Mutations in a minibinder against a Rhizobium/Agrobacterium helix-turn-helix protein

The target is a helix-turn-helix domain-containing protein from the Rhizobium/Agrobacterium group.

Target sequence: MEHPIAKYRREKNLTQDAFGQLVGATKGMVSKWEAGRILPRPQFIEQIEDATRNAISASDLIRVFNQHNRSLEVVQ

Starting binder sequence: SKRRKIRILIIQLKYWAKEEEEQEEAEEEEEEEEEQEEGETDEELSQRARRVLRRSRRFIRRLQNNPNPTRYQRLYLQVVIRRYNLLRRLLASQ

The two are predicted to dock like this:
Amino acid sequence: MEHPIAKYRREKNLTQDAFGQLVGATKGMVSKWEAGRILPRPQFIEQIEDATRNAISASDLIRVFNQHNRSLEVVQ
Amino acid sequence: SKRRKIRILIIQLKYWAKEEEEQEEAEEEEEEEEEQEEGETDEELSQRARRVLRRSRRFIRRLQNNPNPTRYQRLYLQVVIRRYNLLRRLLASQ
């Protein structure tokens, strides 16, 4: 499943660095978000919604994060 | 593995609490990473996890003090609390 940020960047022909500049984040931070390891902090979620005109929503970001990290809920 | 899950949760919880701590007052943080698993005992990992839990508790309390949270703020808080409680349960199961 493609991360919503990666999909948006591909459709808009943006590098991670260029997307980061739109939302006030570093390239490394964007990379971590797209890998699914980290849910963006609230301030970045707001900036992402604003910069993309809600093409990427907070609900989308939270859903993808929960899906990527589902295995953590299995105690083994 | 249990150790792997604990490390992942430490990384996630530290990330969420980090910028709040910086804005409140100086808290230096180094880069997380898996390299710390080399030579780390279960007790050392547990101590790291407990420090992260204390910082995360303060962060959670700060978020809970918002009297009128938006829908996404409520969902976000649920994500953090779920991860916090999972880490607590993993530590208690030792």

All structures and binding outcomes are computed predictions, not measurements.

Step 1. R89T changes an arginine in binder helix 4 that only grazes target V75. In the model, the mutation seems to leave affinity intact, so the starting design remains the reference, meaning the best design so far. T89 makes no lasting target contact, although binder Y72 gains a hydrogen bond to the backbone of target P42. Position 89 is probably too peripheral to matter much.

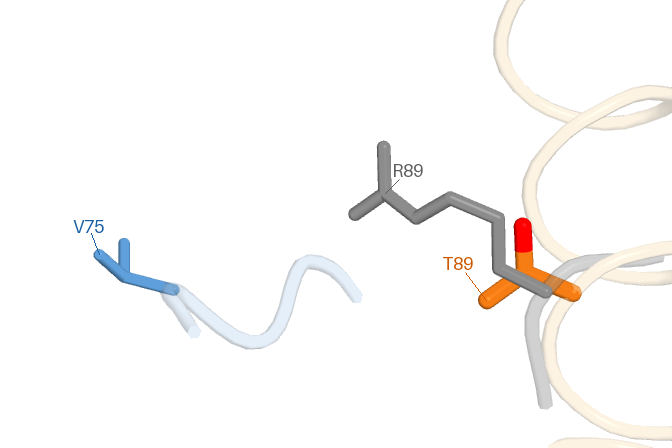
R89T beside target V75, with the old side chain in gray, the new one in orange and the target in blue. Only one of the repeated predictions is pictured each time, with dashes for its possible hydrogen bonds; the text counts only contacts that most of the models share.

Step 2. Y72E replaces a helix 4 tyrosine that rests against target I45, E46 and A58 and hydrogen-bonds to E46. The variant's affinity is estimated to be close to that of the reference, which stands. E72 still touches target A58 but lies near the like charge of E49. The contacts do not explain why this is tolerated.

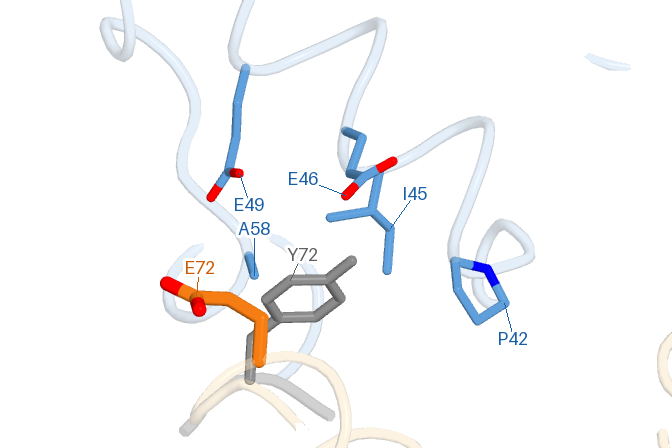
Y72E with target P42, I45, E46, E49 and A58.

Step 3. L75S alters a helix 4 leucine that packs against target I62. Applied to the reference, it is predicted to favor binding and is carried forward. The small, polar serine only brushes I62. Elsewhere, binder I8 meets target R37, binder Y76 hydrogen-bonds to the backbone of target P40, binder R4 approaches the like-charged target R37, and binder Y72 stops packing against target E46. Less bulk may let the binder settle differently.

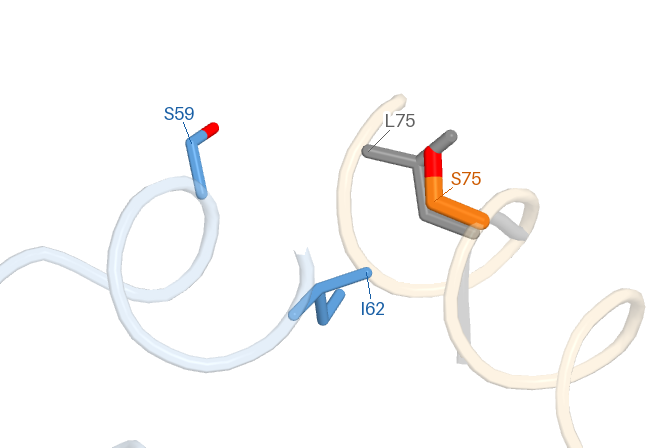
L75S with target S59 and I62.

Step 4. L86I exchanges a helix 4 leucine lying against target L72 and E73 for its isomer. The result for computed binding is a loss relative to the reference, and the mutation is dropped. I86 reaches E73 but not L72, and binder Y76 loses its new hydrogen bond. A side chain that branches nearer the backbone may fit this particular arrangement less well.

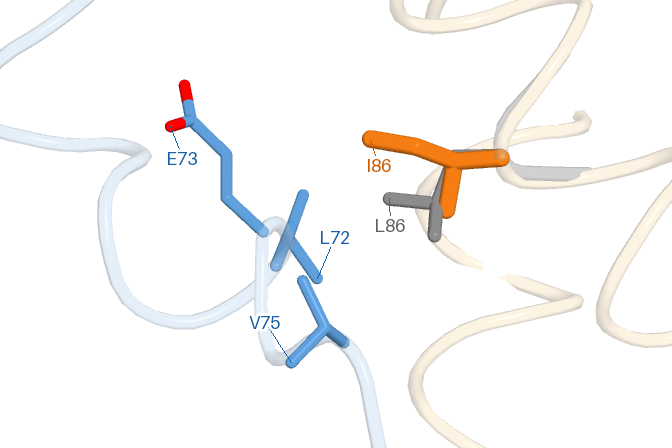
L86I with target L72, E73 and V75.

Step 5. R83N replaces a helix 4 arginine that forms a salt bridge with target E73. Predicted binding worsens, and the reference is kept. N83 scarcely reaches target F65. Binder R82 gains a hydrogen bond to target N66, but the contacts acquired in step 3 disappear. The short, neutral amide probably cannot substitute for arginine's reach and charge.

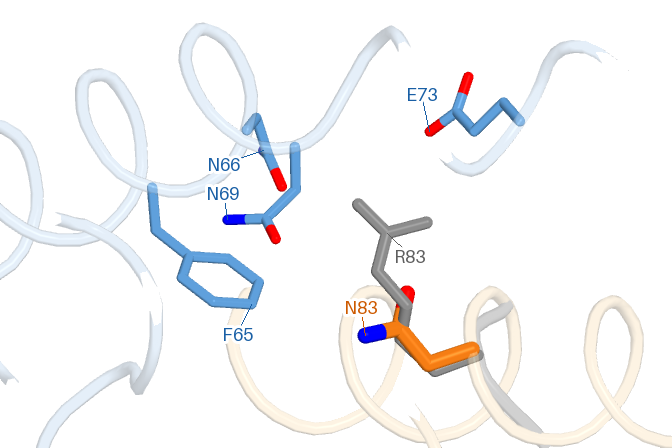
R83N with target F65, N66, N69 and E73.

Step 6. Q12I changes a helix 1 glutamine that hydrogen-bonds to target N69 and the R37 backbone while leaning on F65. The mutation seems to diminish modeled affinity greatly and is discarded. The variant cannot be placed reliably on the target, so its contacts are unknown. Isoleucine's inability to form side-chain hydrogen bonds is a likely cause.

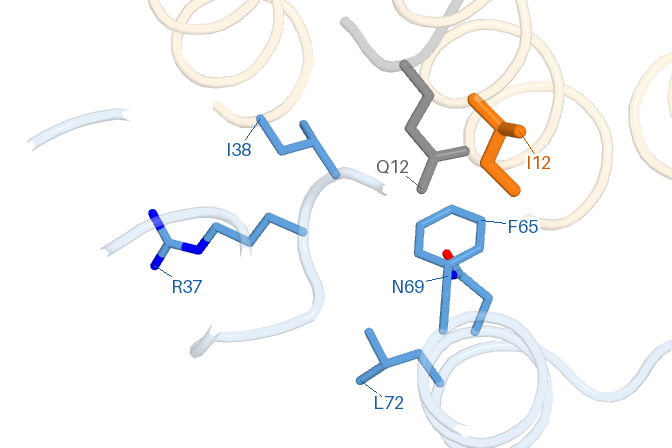
Q12I with target R37, I38, F65, N69 and L72.

Step 7. Q12R replaces the same glutamine, which links target R37, F65 and N69. This variant's affinity is estimated to be far lower than that of the reference, so Q12 stays. Again, no dependable bound arrangement emerges. Arginine can donate hydrogen bonds, but it is longer and charged, which suggests that polarity alone is insufficient here.

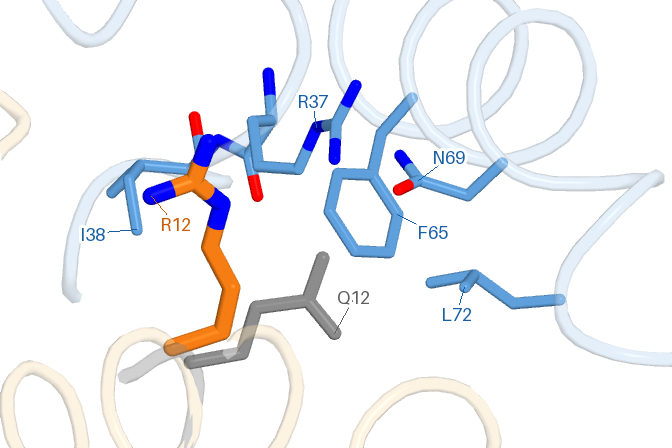
Q12R, laid onto the earlier design's pose, with target R37, I38, F65, N69 and L72.

Step 8. E27D shortens a helix 2 glutamate that hydrogen-bonds to target T26 and the M29 backbone. Applied to the reference, it is binding-neutral in the prediction and is not adopted. D27 keeps the backbone bond and trades T26 for packing against target G28 and K32, changes that may offset each other.

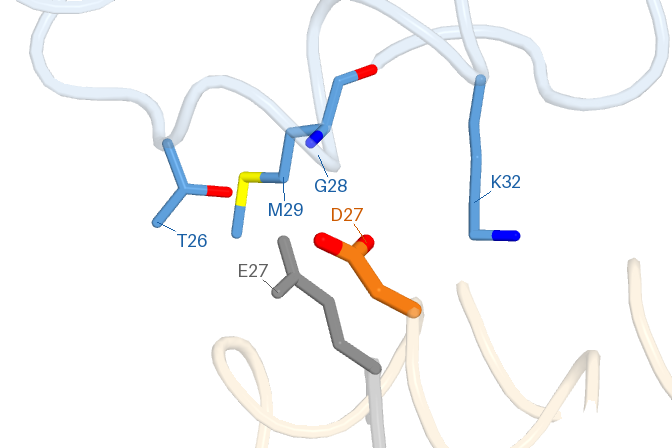
E27D with target T26, G28, M29 and K32.

Step 9. R83P puts proline in place of the helix 4 arginine paired with target E73. Modeled binding shows a loss relative to the reference, and the mutation is rejected. P83 has no persistent partner, while binder I8 and Y15 lose their packing against target R37 and P40, respectively. The missing charge and reach probably matter, as with asparagine, and proline may also distort the helix.

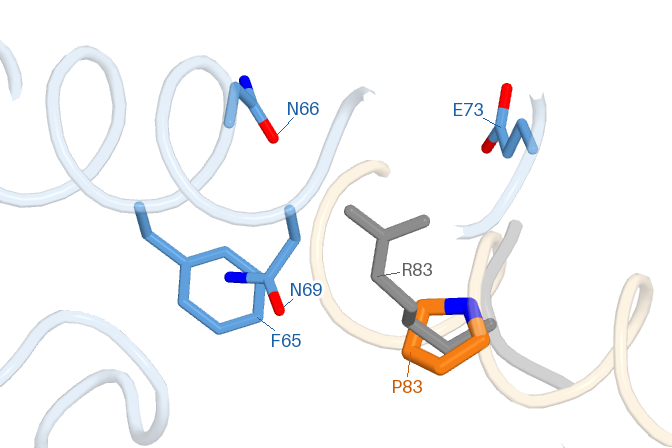
R83P with target F65, N66, N69 and E73.

Step 10. E27Q neutralizes the helix 2 glutamate bonded to target T26 and the M29 backbone. Predicted binding holds, and the reference is unchanged. Q27 lies against target M29 and K32 without those hydrogen bonds. Together with step 8, this suggests that neither charge nor exact length is critical here.

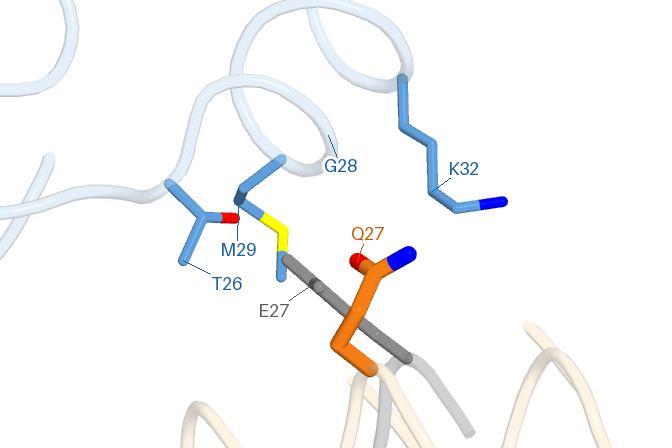
E27Q with target T26, G28, M29 and K32.

Step 11. Y76V replaces a helix 4 tyrosine that covers target L39, P40, R41, P42 and I45 and hydrogen-bonds to the P40 backbone. The mutation seems to enhance computed affinity and joins L75S in the reference. V76 touches only target P42, which binder Y72 now also meets. Binder R71 gains a salt bridge with target E49, while binder K18 nears the like-charged target R41. Removing the ring may let neighboring residues engage well enough to outweigh the lost contacts.

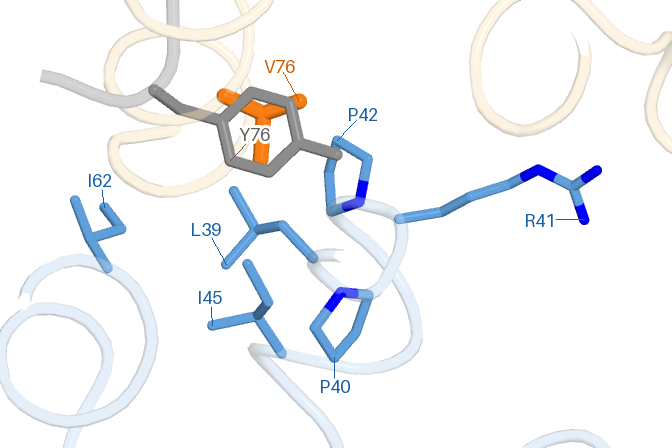
Y76V with target L39, P40, R41, P42, I45 and I62.

Step 12. L86I is applied to the updated reference, in which the leucine packs against target E73 alone. The variant's affinity is estimated to be close to that of the reference, and leucine is retained. I86 keeps the E73 contact. Unlike in step 4, there is no packing with target L72 to lose, which may explain the difference.

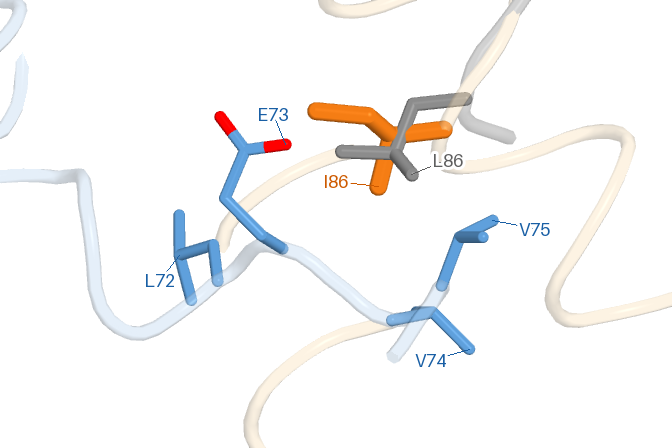
L86I with target L72, E73, V74 and V75.

Step 13. E22V changes a helix 2 glutamate that has no stable contact with the target. Applied to the reference, it is predicted to be binding-neutral and is not kept. V22 finds no partner either, so the position probably contributes little to the interface.

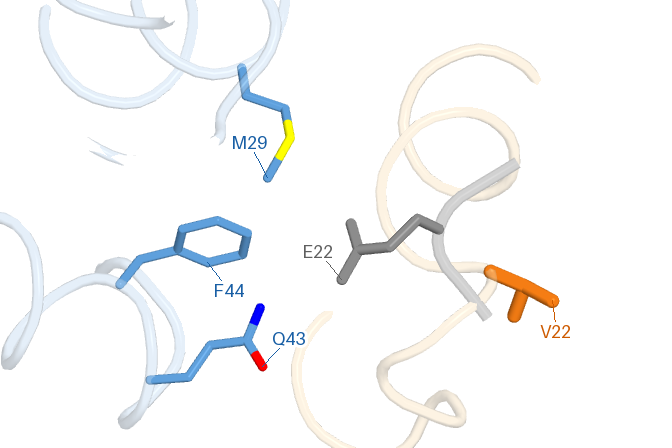
E22V with target M29, Q43 and F44.

Step 14. Q12W substitutes tryptophan for the helix 1 glutamine that still engages target F65, N69 and the R37 backbone. The predicted result is a large loss of binding relative to the reference, which stands. The model gives no trustworthy placement for this variant. With aliphatic, cationic and aromatic replacements faring alike, the site appears to need glutamine's combination of size and hydrogen bonding.

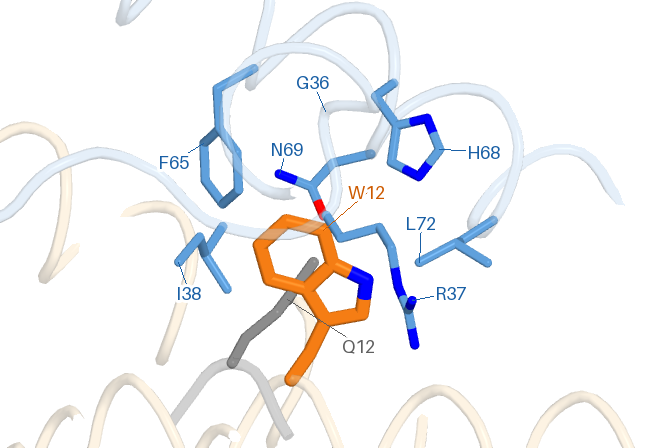
Q12W with target G36, R37, I38, F65, H68, N69 and L72.

Step 15. R71N replaces the helix 4 arginine that has paired with target E49 since step 11. Computed binding worsens, so arginine stays. N71 makes no sustained target contact, and binder I8 no longer packs against target R37. The salt bridge probably contributes to binding, and a short, neutral residue cannot reproduce it.

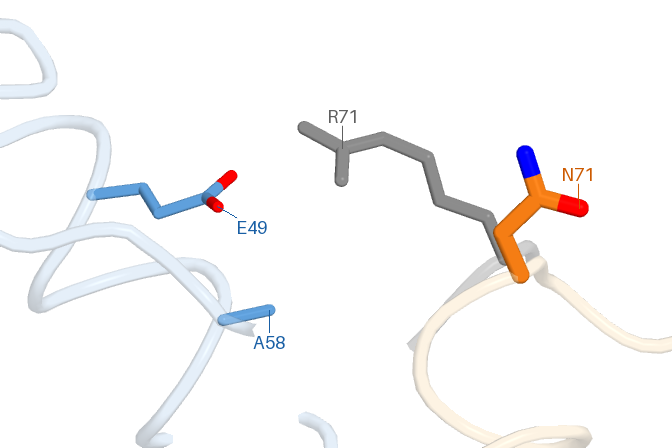
R71N with target E49 and A58.

Step 16. R83N is repeated with Y76V present, where the arginine still forms its salt bridge with target E73. It seems to diminish predicted affinity sharply and is discarded. N83 hydrogen-bonds to target N69, apparently a poor exchange for the charge pair. The contacts do not show why the loss is larger than in step 5.

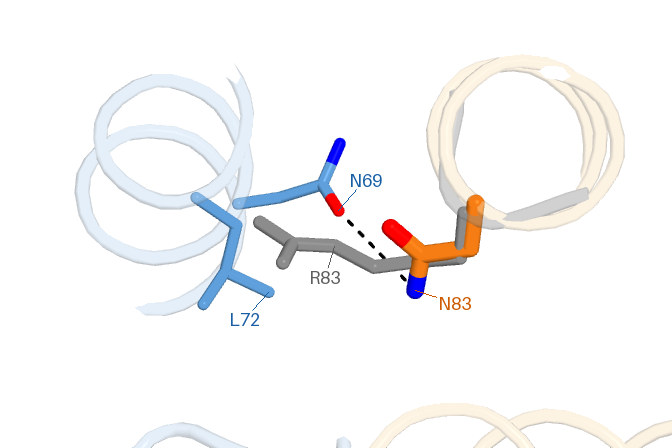
R83N, with the old binder laid onto the new pose, beside target N69 and L72.

Step 17. W16Q changes a helix 1 tryptophan that packs against target L39 and F65 and hydrogen-bonds to the L39 backbone. The variant's affinity is estimated to be higher than that of the reference, and the mutation is adopted. Q16 hydrogen-bonds to the backbones of target L39 and P40 and rests on R41. The binder's backbone bond to target R41 shifts from Y15 to K18, whose charge no longer lies close to that arginine. Binder E24 meets target M29 and binder R83 hydrogen-bonds to target N66, while binder I8 leaves target R37. A slim amide, able to both donate and accept hydrogen bonds, probably suits this target loop better than a bulky indole.

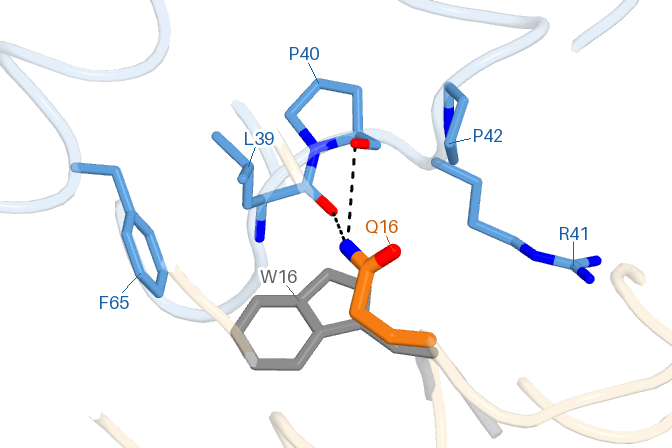
W16Q with target L39, P40, R41, P42 and F65.

The best design overall carries W16Q+L75S+Y76V. It is predicted to bind far better than the starting design, and its interface is modeled with confidence.

Final binder sequence: SKRRKIRILIIQLKYQAKEEEEQEEAEEEEEEEEEQEEGETDEELSQRARRVLRRSRRFIRRLQNNPNPTRYQRSVLQVVIRRYNLLRRLLASQ

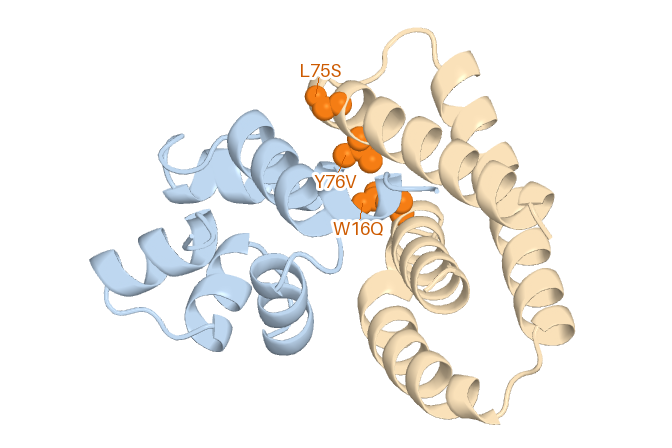
The whole final complex, with the target in pale blue, the binder in pale orange and the side chains changed by W16Q+L75S+Y76V as orange spheres.

The predictions favor a binder whose helix 1 hydrogen-bonds to the target loop backbone from R37 to P40. Glutamine serves this role at binder positions 12 and 16, with Q12 also reaching target F65 and N69. Nearby, binder Y15 bonds to target W33, and binder K5, I8 and L9 pack against target L72, although no mutation tests these positions.

On helix 4, the predictions favor long, positively charged side chains at positions 71 and 83. Binder R71 pairs with target E49. Binder R83 pairs with target E73 in earlier references and hydrogen-bonds to N66 in the final complex, where binder R82 bridges to E73. Between these arginines, smaller residues are preferred: serine over leucine at 75 and valine over tyrosine at 76, even though each touches less of the target.

The models disfavor replacing binder Q12 with hydrophobic, bulky or cationic residues, exchanging R71 or R83 for a short, neutral side chain, and placing proline at 83. Isoleucine at 86 is neutral at best, while the mutations tried at 22, 27, 72 and 89 make little predicted difference.